Side-chain recognition between a minibinder and an Rrf2 family regulator

A binder for this site on a bacterial Rrf2 family transcriptional regulator faced a surface of mixed chemistry. Aliphatic and aromatic side chains lay among charged ones, spread over helices and loops, so the problem was to match both shape and polarity from one patch to the next.

The target sequence was: MSLMQIPRKIEYALRAMIYLADRPAGVARGTEIARHEQIPKYYLEKVIRDLMRRGLVQARRGPGGGYQLARAAAQITFRDIIEAVEGPITLNICTDGSSSCALQPTCRMYRVWEKGQRVLLEVFSDTSLSEIASTKIPGSPLTGDTARSESVGKQ

The 68-residue minibinder began as: MSFSERLFLFFLVKLVEKLAKFGLSEGEIEFLMDHIARRSFSPFSRRFFRRWMRRLRRELREFFRRFQ

Here is the predicted structure of the unmutated complex.
Amino acid sequence: MSLMQIPRKIEYALRAMIYLADRPAGVARGTEIARHEQIPKYYLEKVIRDLMRRGLVQARRGPGGGYQLARAAAQITFRDIIEAVEGPITLNICTDGSSSCALQPTCRMYRVWEKGQRVLLEVFSDTSLSEIASTKIPGSPLTGDTARSESVGKQ
Amino acid sequence: MSFSERLFLFFLVKLVEKLAKFGLSEGEIEFLMDHIARRSFSPFSRRFFRRWMRRLRRELREFFRRFQ
């Protein structure tokens, strides 16, 4: 599975959770999330089921009920979300081809791939939902400049 | 730009910084990130791939220039 072509399920999970993180009340019905984020209802239901199974989302009963984050957005990592909907992360870079240098355990390039895998997982474990939400659309695609890259004419 | 493309650019800087701190050279980081990007992009994303590589090279130059 390609790293940059994020599976549709992961994208929908992220968009749903960012929506929940940004709501003042912190609660939204599934139909509201699906409509606002333009997520097919059947796909959203599947995604929310997985997120609930892993304790990232919970249902709130009664009037004004719906779905909410089960933990603070700062305590939910990007890795948590991926693993909830897709299972354990693997790059499969080392098993992908038959290159004589890139796939040999003692090859220098193999060590580069191993370090890349470790760093990728570390970055995903260190990146919170709150951090991702703070850089969301229409903001800058890169963090650190969000305040400076806000649209002109902030009223 | 798509949500996935924005997310990838968001992680680009974090990955470059962490890889450099793990002791990978500028060339090794460029190779790794280029290879990951090529496996990730379809033909319809060629403009994004060029933007990605341009941004990657800029970030690498900026990072390693500080530690000359």
């Amino acid at each position: 599975m390609s790293l940059m072509q994020i599976p549709r399920k992961i994208e929908y999970a992220l968009r749903a959770m960012i929506y929940l993180a940004d709501r003042p009340a912190g609660v939204a019905r599934g139909t509201e999330i699906a409509r606002h984020e333009q997520i097919p209802k059947y796909y959203l239901e599947k995604v929310i089921r997985d997120l609930m199974r892993r304790g990232l989302v919970q249902a709130r009963r009664g009037p004004g009920g719906g779905y909410q984050l089960a933990r603070a957005a700062a305590q939910i990592t990007f890795r948590d979300i991926i693993e909830a909907v897709e299972g354990p992360i693997t790059l499969n870079i080392c098993t992908d081809g038959s290159s004589s240098c890139a796939l040999q355990p003692t090859c220098r390039m193999y060590r580069v791939w191993e370090k890349g895998q470790r760093v990728l997982l570390e970055v995903f474990s260190d990146t919170s939902l709150s951090e991702i939400a703070s850089t969301k659309i229409p903001g800058s695609p890169l963090t650190g400049d969000t305040a400076r890259s806000e649209s002109v004419g902030k009223q | 730009m798509s949500f996935s493309e924005r997310l990838f650019l968001f992680f680009l800087v974090k990955l470059v910084e962490k890889l450099a701190k793990f002791g990978l050279s500028e060339g090794e980081i460029e190779f790794l990130m280029d290879h990951i990007a090529r496996r990730s992009f379809s033909p319809f994303s060629r403009r994004f791939f060029r933007r990605w590589m341009r941004r990657l090279r800029r970030e690498l130059r900026e990072f390693f220039r500080r530690f000359q």

It met the target mainly through two helices. Every structure and effect described here came from a computed model of the complex rather than from measurement. Each mutant was compared with the parent sequence, meaning the best design up to that point.

The R39S mutant ranked lower than the starting design. Binder Arg39, in the second helix, had only grazed target Leu91, Asn92 and Ile93, and serine made no lasting contact. The binder shifted and its Phe31 left target Trp113, which may have mattered more than the local loss.

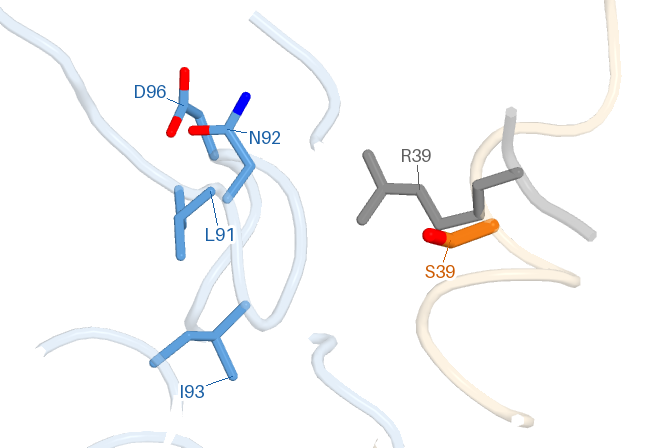
R39S is shown near target Leu91, Asn92 and Ile93, with the old side chain gray, the new one orange and target residues blue. Each close-up shows one of several predicted models, with close polar atoms joined by dashes; the text goes by what most predictions agree on, which may be fewer bonds.

F31A was predicted to bind far worse. In the binder's second helix, Phe31 had rested against target Met109 and Trp113; with alanine there, the binder could not be placed reliably. A methyl group presumably could not replace the ring's broad contact with these nonpolar side chains.

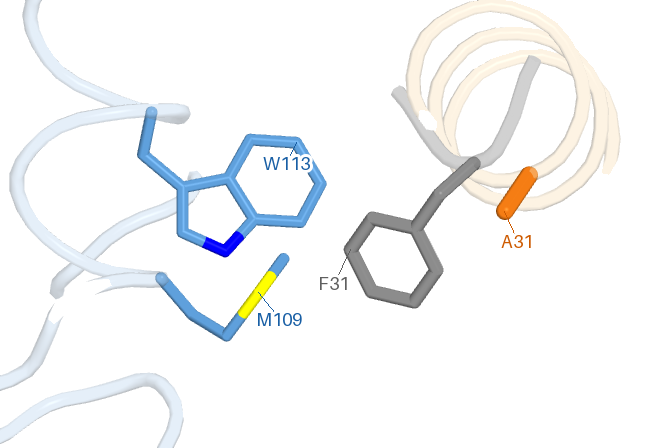
F31A is laid onto the parent's pose beside target Met109 and Trp113.

L19M was favored by the calculation and became the parent sequence. In the binder's first helix, methionine lay against target Val119 just as leucine had, while binder Leu7 gained contact with target Leu14. The flexible, unbranched side chain may have eased the seating of the helix, although the local contacts did not explain the gain.

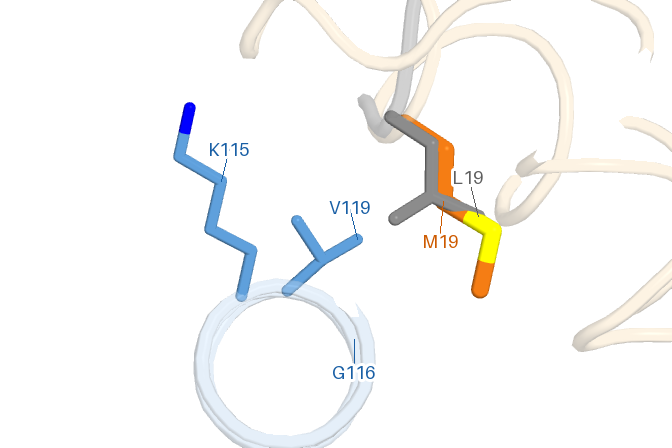
L19M is shown with target Lys115, Gly116 and Val119.

The L7F mutant was expected to be a weaker binder. Leu7, in the binder's first helix, had touched target Leu14 and Phe78. The ring kept Phe78 but exchanged Leu14 for Ile6, and binder Ser4 lost its hydrogen bond to target Glu11. Both side chains being nonpolar, shape was the likely difficulty.

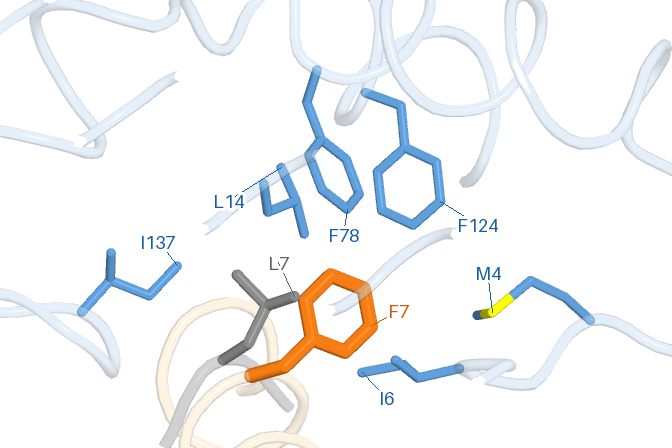
L7F is shown with target Ile6, Leu14 and Phe78.

L32D ranked far lower. Leu32, in the binder's second helix, had nestled against target Val112, Trp113 and Gly116, whereas the mutant yielded no trustworthy arrangement of the complex. A carboxylate in that nonpolar patch would probably shed water without finding a compensating partner.

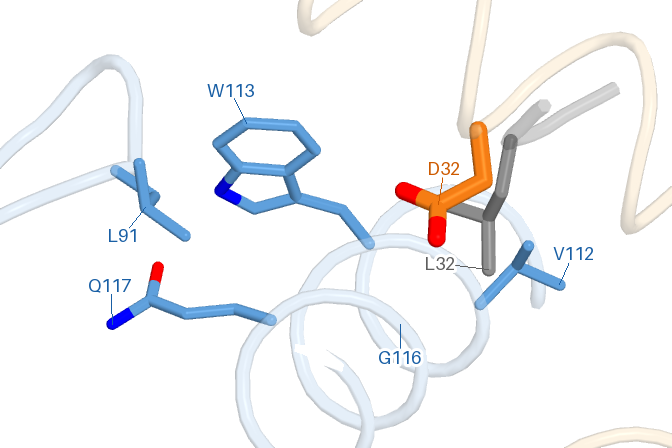
L32D is shown with target Val112, Trp113 and Gly116.

The S40F swap was predicted to improve binding and was carried forward. At the end of the binder's second helix, Ser40 had only brushed target Met4. In a shifted pose, phenylalanine reached target Ile82, Ile89 and Leu120, while binder His35 and Ile36 gained target Leu91 and Leu120, respectively. The ring appeared to cover an aliphatic patch that serine had left unused.

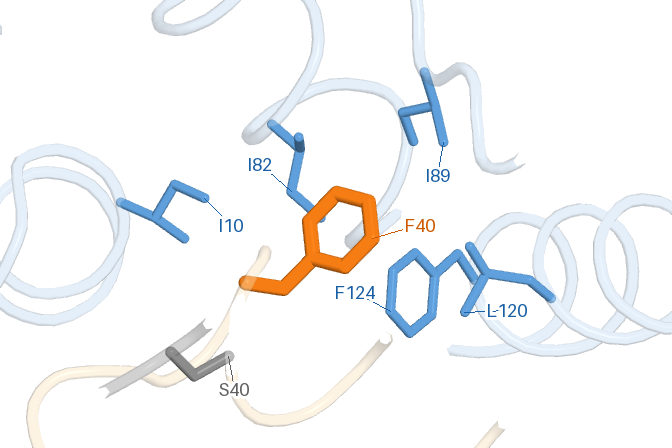
S40F is shown with target Ile82, Ile89 and Leu120, with the old binder laid onto the new pose.

P43M left the ranking essentially unchanged and was not kept. Pro43, in a binder loop, had no persistent target partner, and methionine only skimmed target Met4 and Pro7. So glancing a contact probably buried little surface.

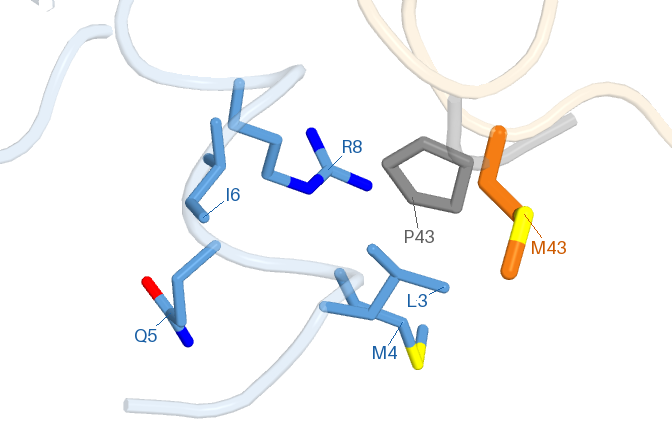
P43M is shown near target Met4, Gln5, Ile6 and Arg8.

F31P was disfavored by the calculation. Binder Phe31 had covered target Met109 and Trp113, but proline scarcely reached Trp113. As with alanine, loss of the ring was the likely cause, and proline can also strain a helix. The contacts did not explain why the penalty was milder than that of alanine, which had been tried in an earlier parent.

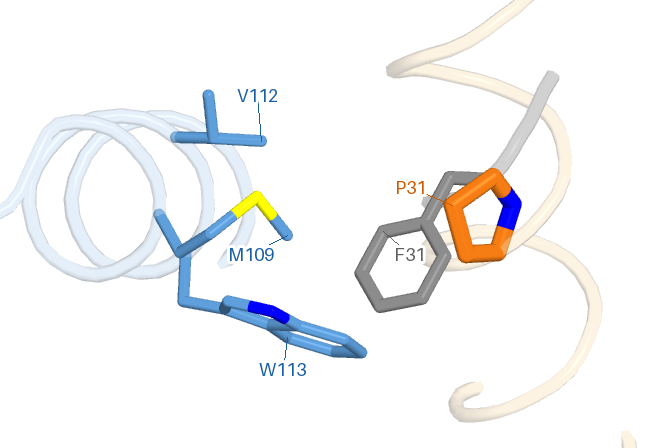
F31P is shown with target Met109, Val112 and Trp113.

With F11Y, predicted binding became much worse. Phe11, in the binder's first helix, had sat among target Phe78, Val123, Phe124 and Thr127. Tyrosine kept only Thr127 of these, touching target Ile132 and hydrogen-bonding to Thr135 instead. The binder moved, and its Phe3 lost target Glu11 and Arg15. The largely nonpolar pocket apparently could not accommodate a hydroxyl, and the new hydrogen bond did not repay the displacement.

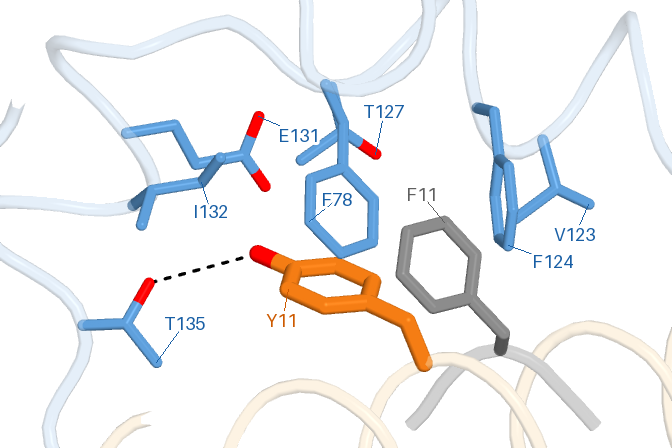
F11Y is shown with target Phe78, Val123, Phe124, Thr127, Ile132 and Thr135.

The F41W mutant ranked about level with the parent sequence, which was retained. Binder Phe41, in a loop, had lain against target Phe78 and Phe124; tryptophan met target Met4, Gln5 and Ile6 in an altered pose. New contacts near the target's amino terminus may have offset the losses, which included that between binder Phe40 and target Ile89.

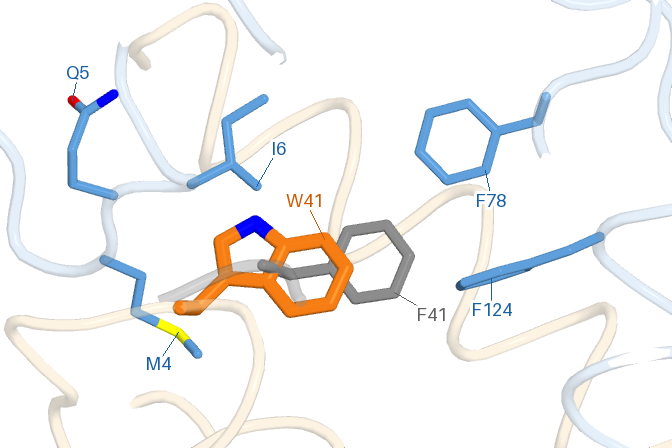
F41W is shown with target Met4, Gln5, Ile6, Phe78 and Phe124.

I36F was expected to give a weaker binder. Ile36, in the binder's second helix, had bridged target Leu91 and Leu120, whereas the ring lay on target Gly116. The binder shifted, its His35 losing target Leu91 and its Phe40 losing target Ile89, which suggested that the extra bulk unseated neighboring side chains.

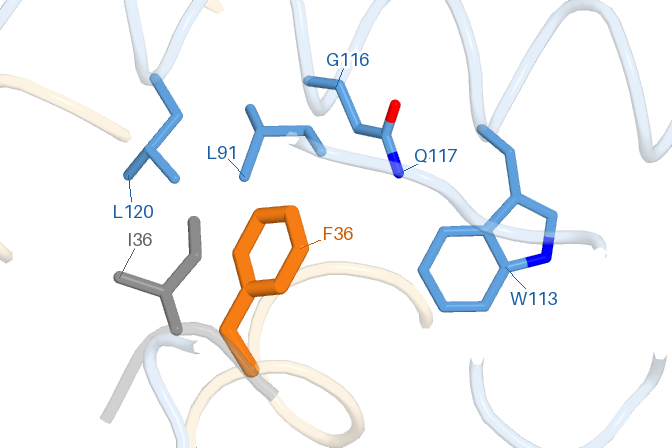
I36F is shown with target Leu91, Gly116 and Leu120.

L32F was strongly disfavored. Compared with binder Leu32, phenylalanine kept target Trp113 and Gly116, gave up Val112 and added Gln117 and Leu120. The accompanying movement separated binder Leu7, His35 and Phe40 from target Leu14, Leu91 and Ile89, respectively. Taken with the aspartate mutant, this implied a position sensitive to size as well as polarity.

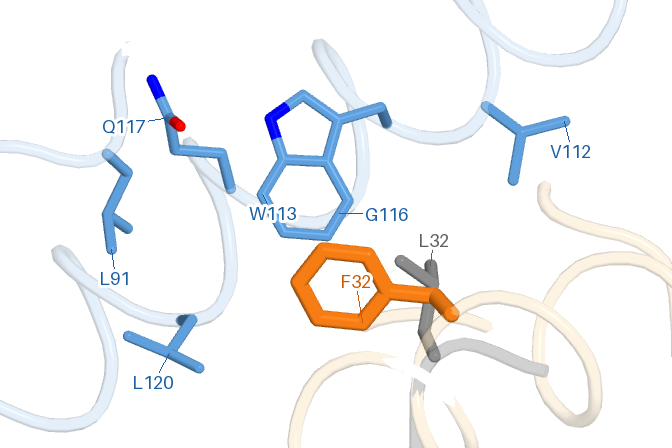
L32F is shown with target Val112, Trp113, Gly116, Gln117 and Leu120.

The F22A mutant was expected to be a stronger binder and became the parent sequence. Phe22, at the end of the binder's first helix, had leaned on target Lys115, Arg118 and Val119; alanine instead made a backbone hydrogen bond to Lys115. Binder Arg6 and Leu15 gained target Ile137 and Val119, respectively, and binder Arg39 hydrogen-bonded to the backbone of target Thr90. Removing a bulky ring from this charged edge may have let both helices settle.

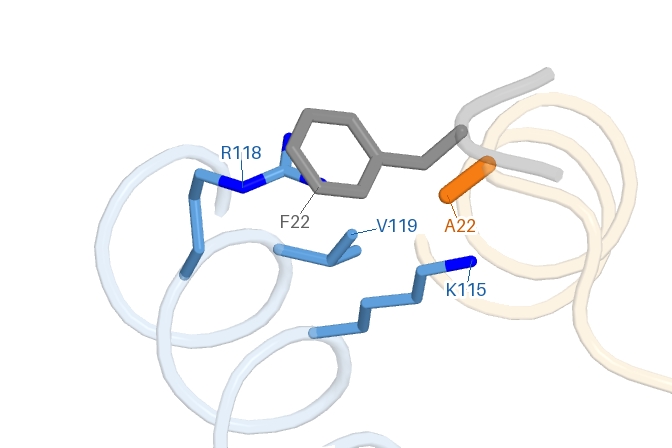
F22A is shown with target Lys115, Arg118 and Val119.

L32D, repeated in this parent, again ranked far lower. This time aspartate was placed against target Val112 and Trp113, though without leucine's contact with Gly116. The binder was displaced, its Phe31 leaving target Trp113 and its Phe40 leaving target Ile89. The intervening swaps apparently did not offset the cost of putting a charge on this patch.

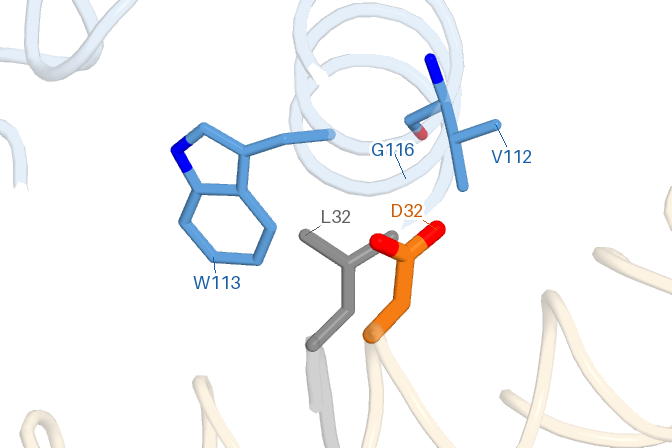
L32D in the later parent is shown with target Val112, Trp113 and Gly116.

L7Q was predicted to bind much worse. Binder Leu7 had by then engaged target Leu14, Phe78 and Ile137, and glutamine held only Leu14 as the pose changed. An amide probably suited these nonpolar partners poorly. Together with L7F, the result pointed to a need for a medium-sized aliphatic side chain.

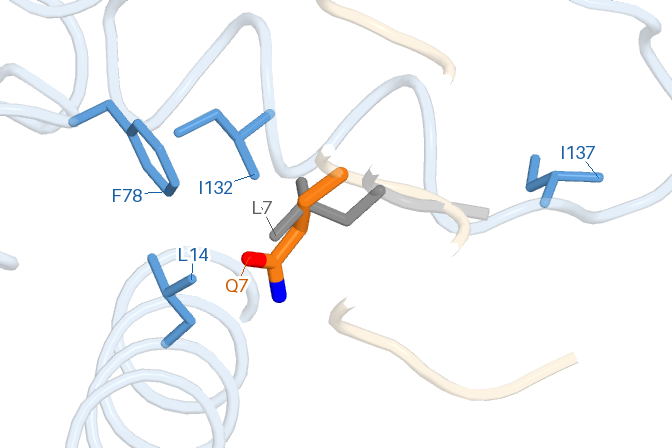
L7Q is shown with target Leu14, Phe78 and Ile137.

The H35I swap lowered the ranking. In the binder's second helix, isoleucine touched target Trp113 as histidine had, but binder Phe3, Arg6 and Leu7 lost target Glu11, Ile137 and Leu14, respectively, despite some gains elsewhere. A flat imidazole may have fitted the indole better than a branched chain, although the local contacts left the cause unclear.

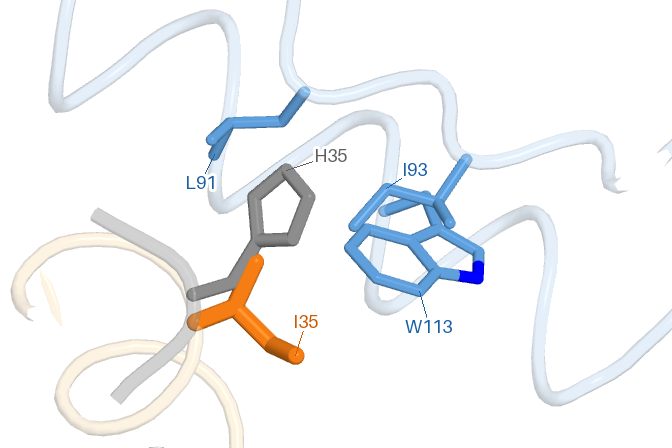
H35I is shown with target Leu91, Ile93 and Trp113.

The best design overall was L19M/S40F/F22A, which ranked far higher than the start and had a confidently modelled interface. Its sequence was: MSFSERLFLFFLVKLVEKMAKAGLSEGEIEFLMDHIARRFFSPFSRRFFRRWMRRLRRELREFFRRFQ

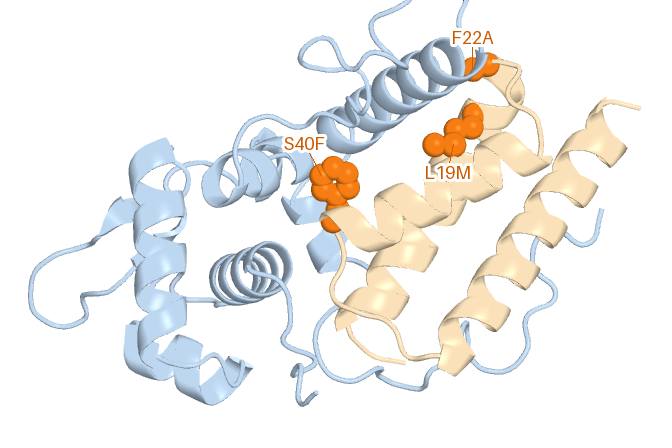
The whole final complex is shown with the target pale blue, the binder pale orange and the L19M/S40F/F22A side chains as orange spheres.

Overall, the predictions favored closely fitted nonpolar side chains on both binder helices. The first helix called for leucine at position 7, against target Leu14 and Phe78, and phenylalanine at 11, against target Phe78, Val123 and Phe124. Methionine was preferred to leucine at 19, and alanine to phenylalanine at 22. Binder Phe3, Phe10 and Leu15 extended this face, and binder Lys14 and Lys18 formed salt bridges with target Glu131 and Glu122, though none of these was varied.

On the binder's second helix, the predictions favored phenylalanine at 31, leucine at 32 and histidine at 35 around target Trp113, isoleucine at 36 against target Leu120, and phenylalanine at 40 among target Ile82, Ile89 and Leu120. Larger side chains at binder loop positions 41 and 43 brought no advantage. The binder changes to avoid were polar or charged groups at 7, 11 and 32, aromatic bulk at 7, 32 and 36, loss of the rings at 31 and 35, and shortening Arg39 to serine.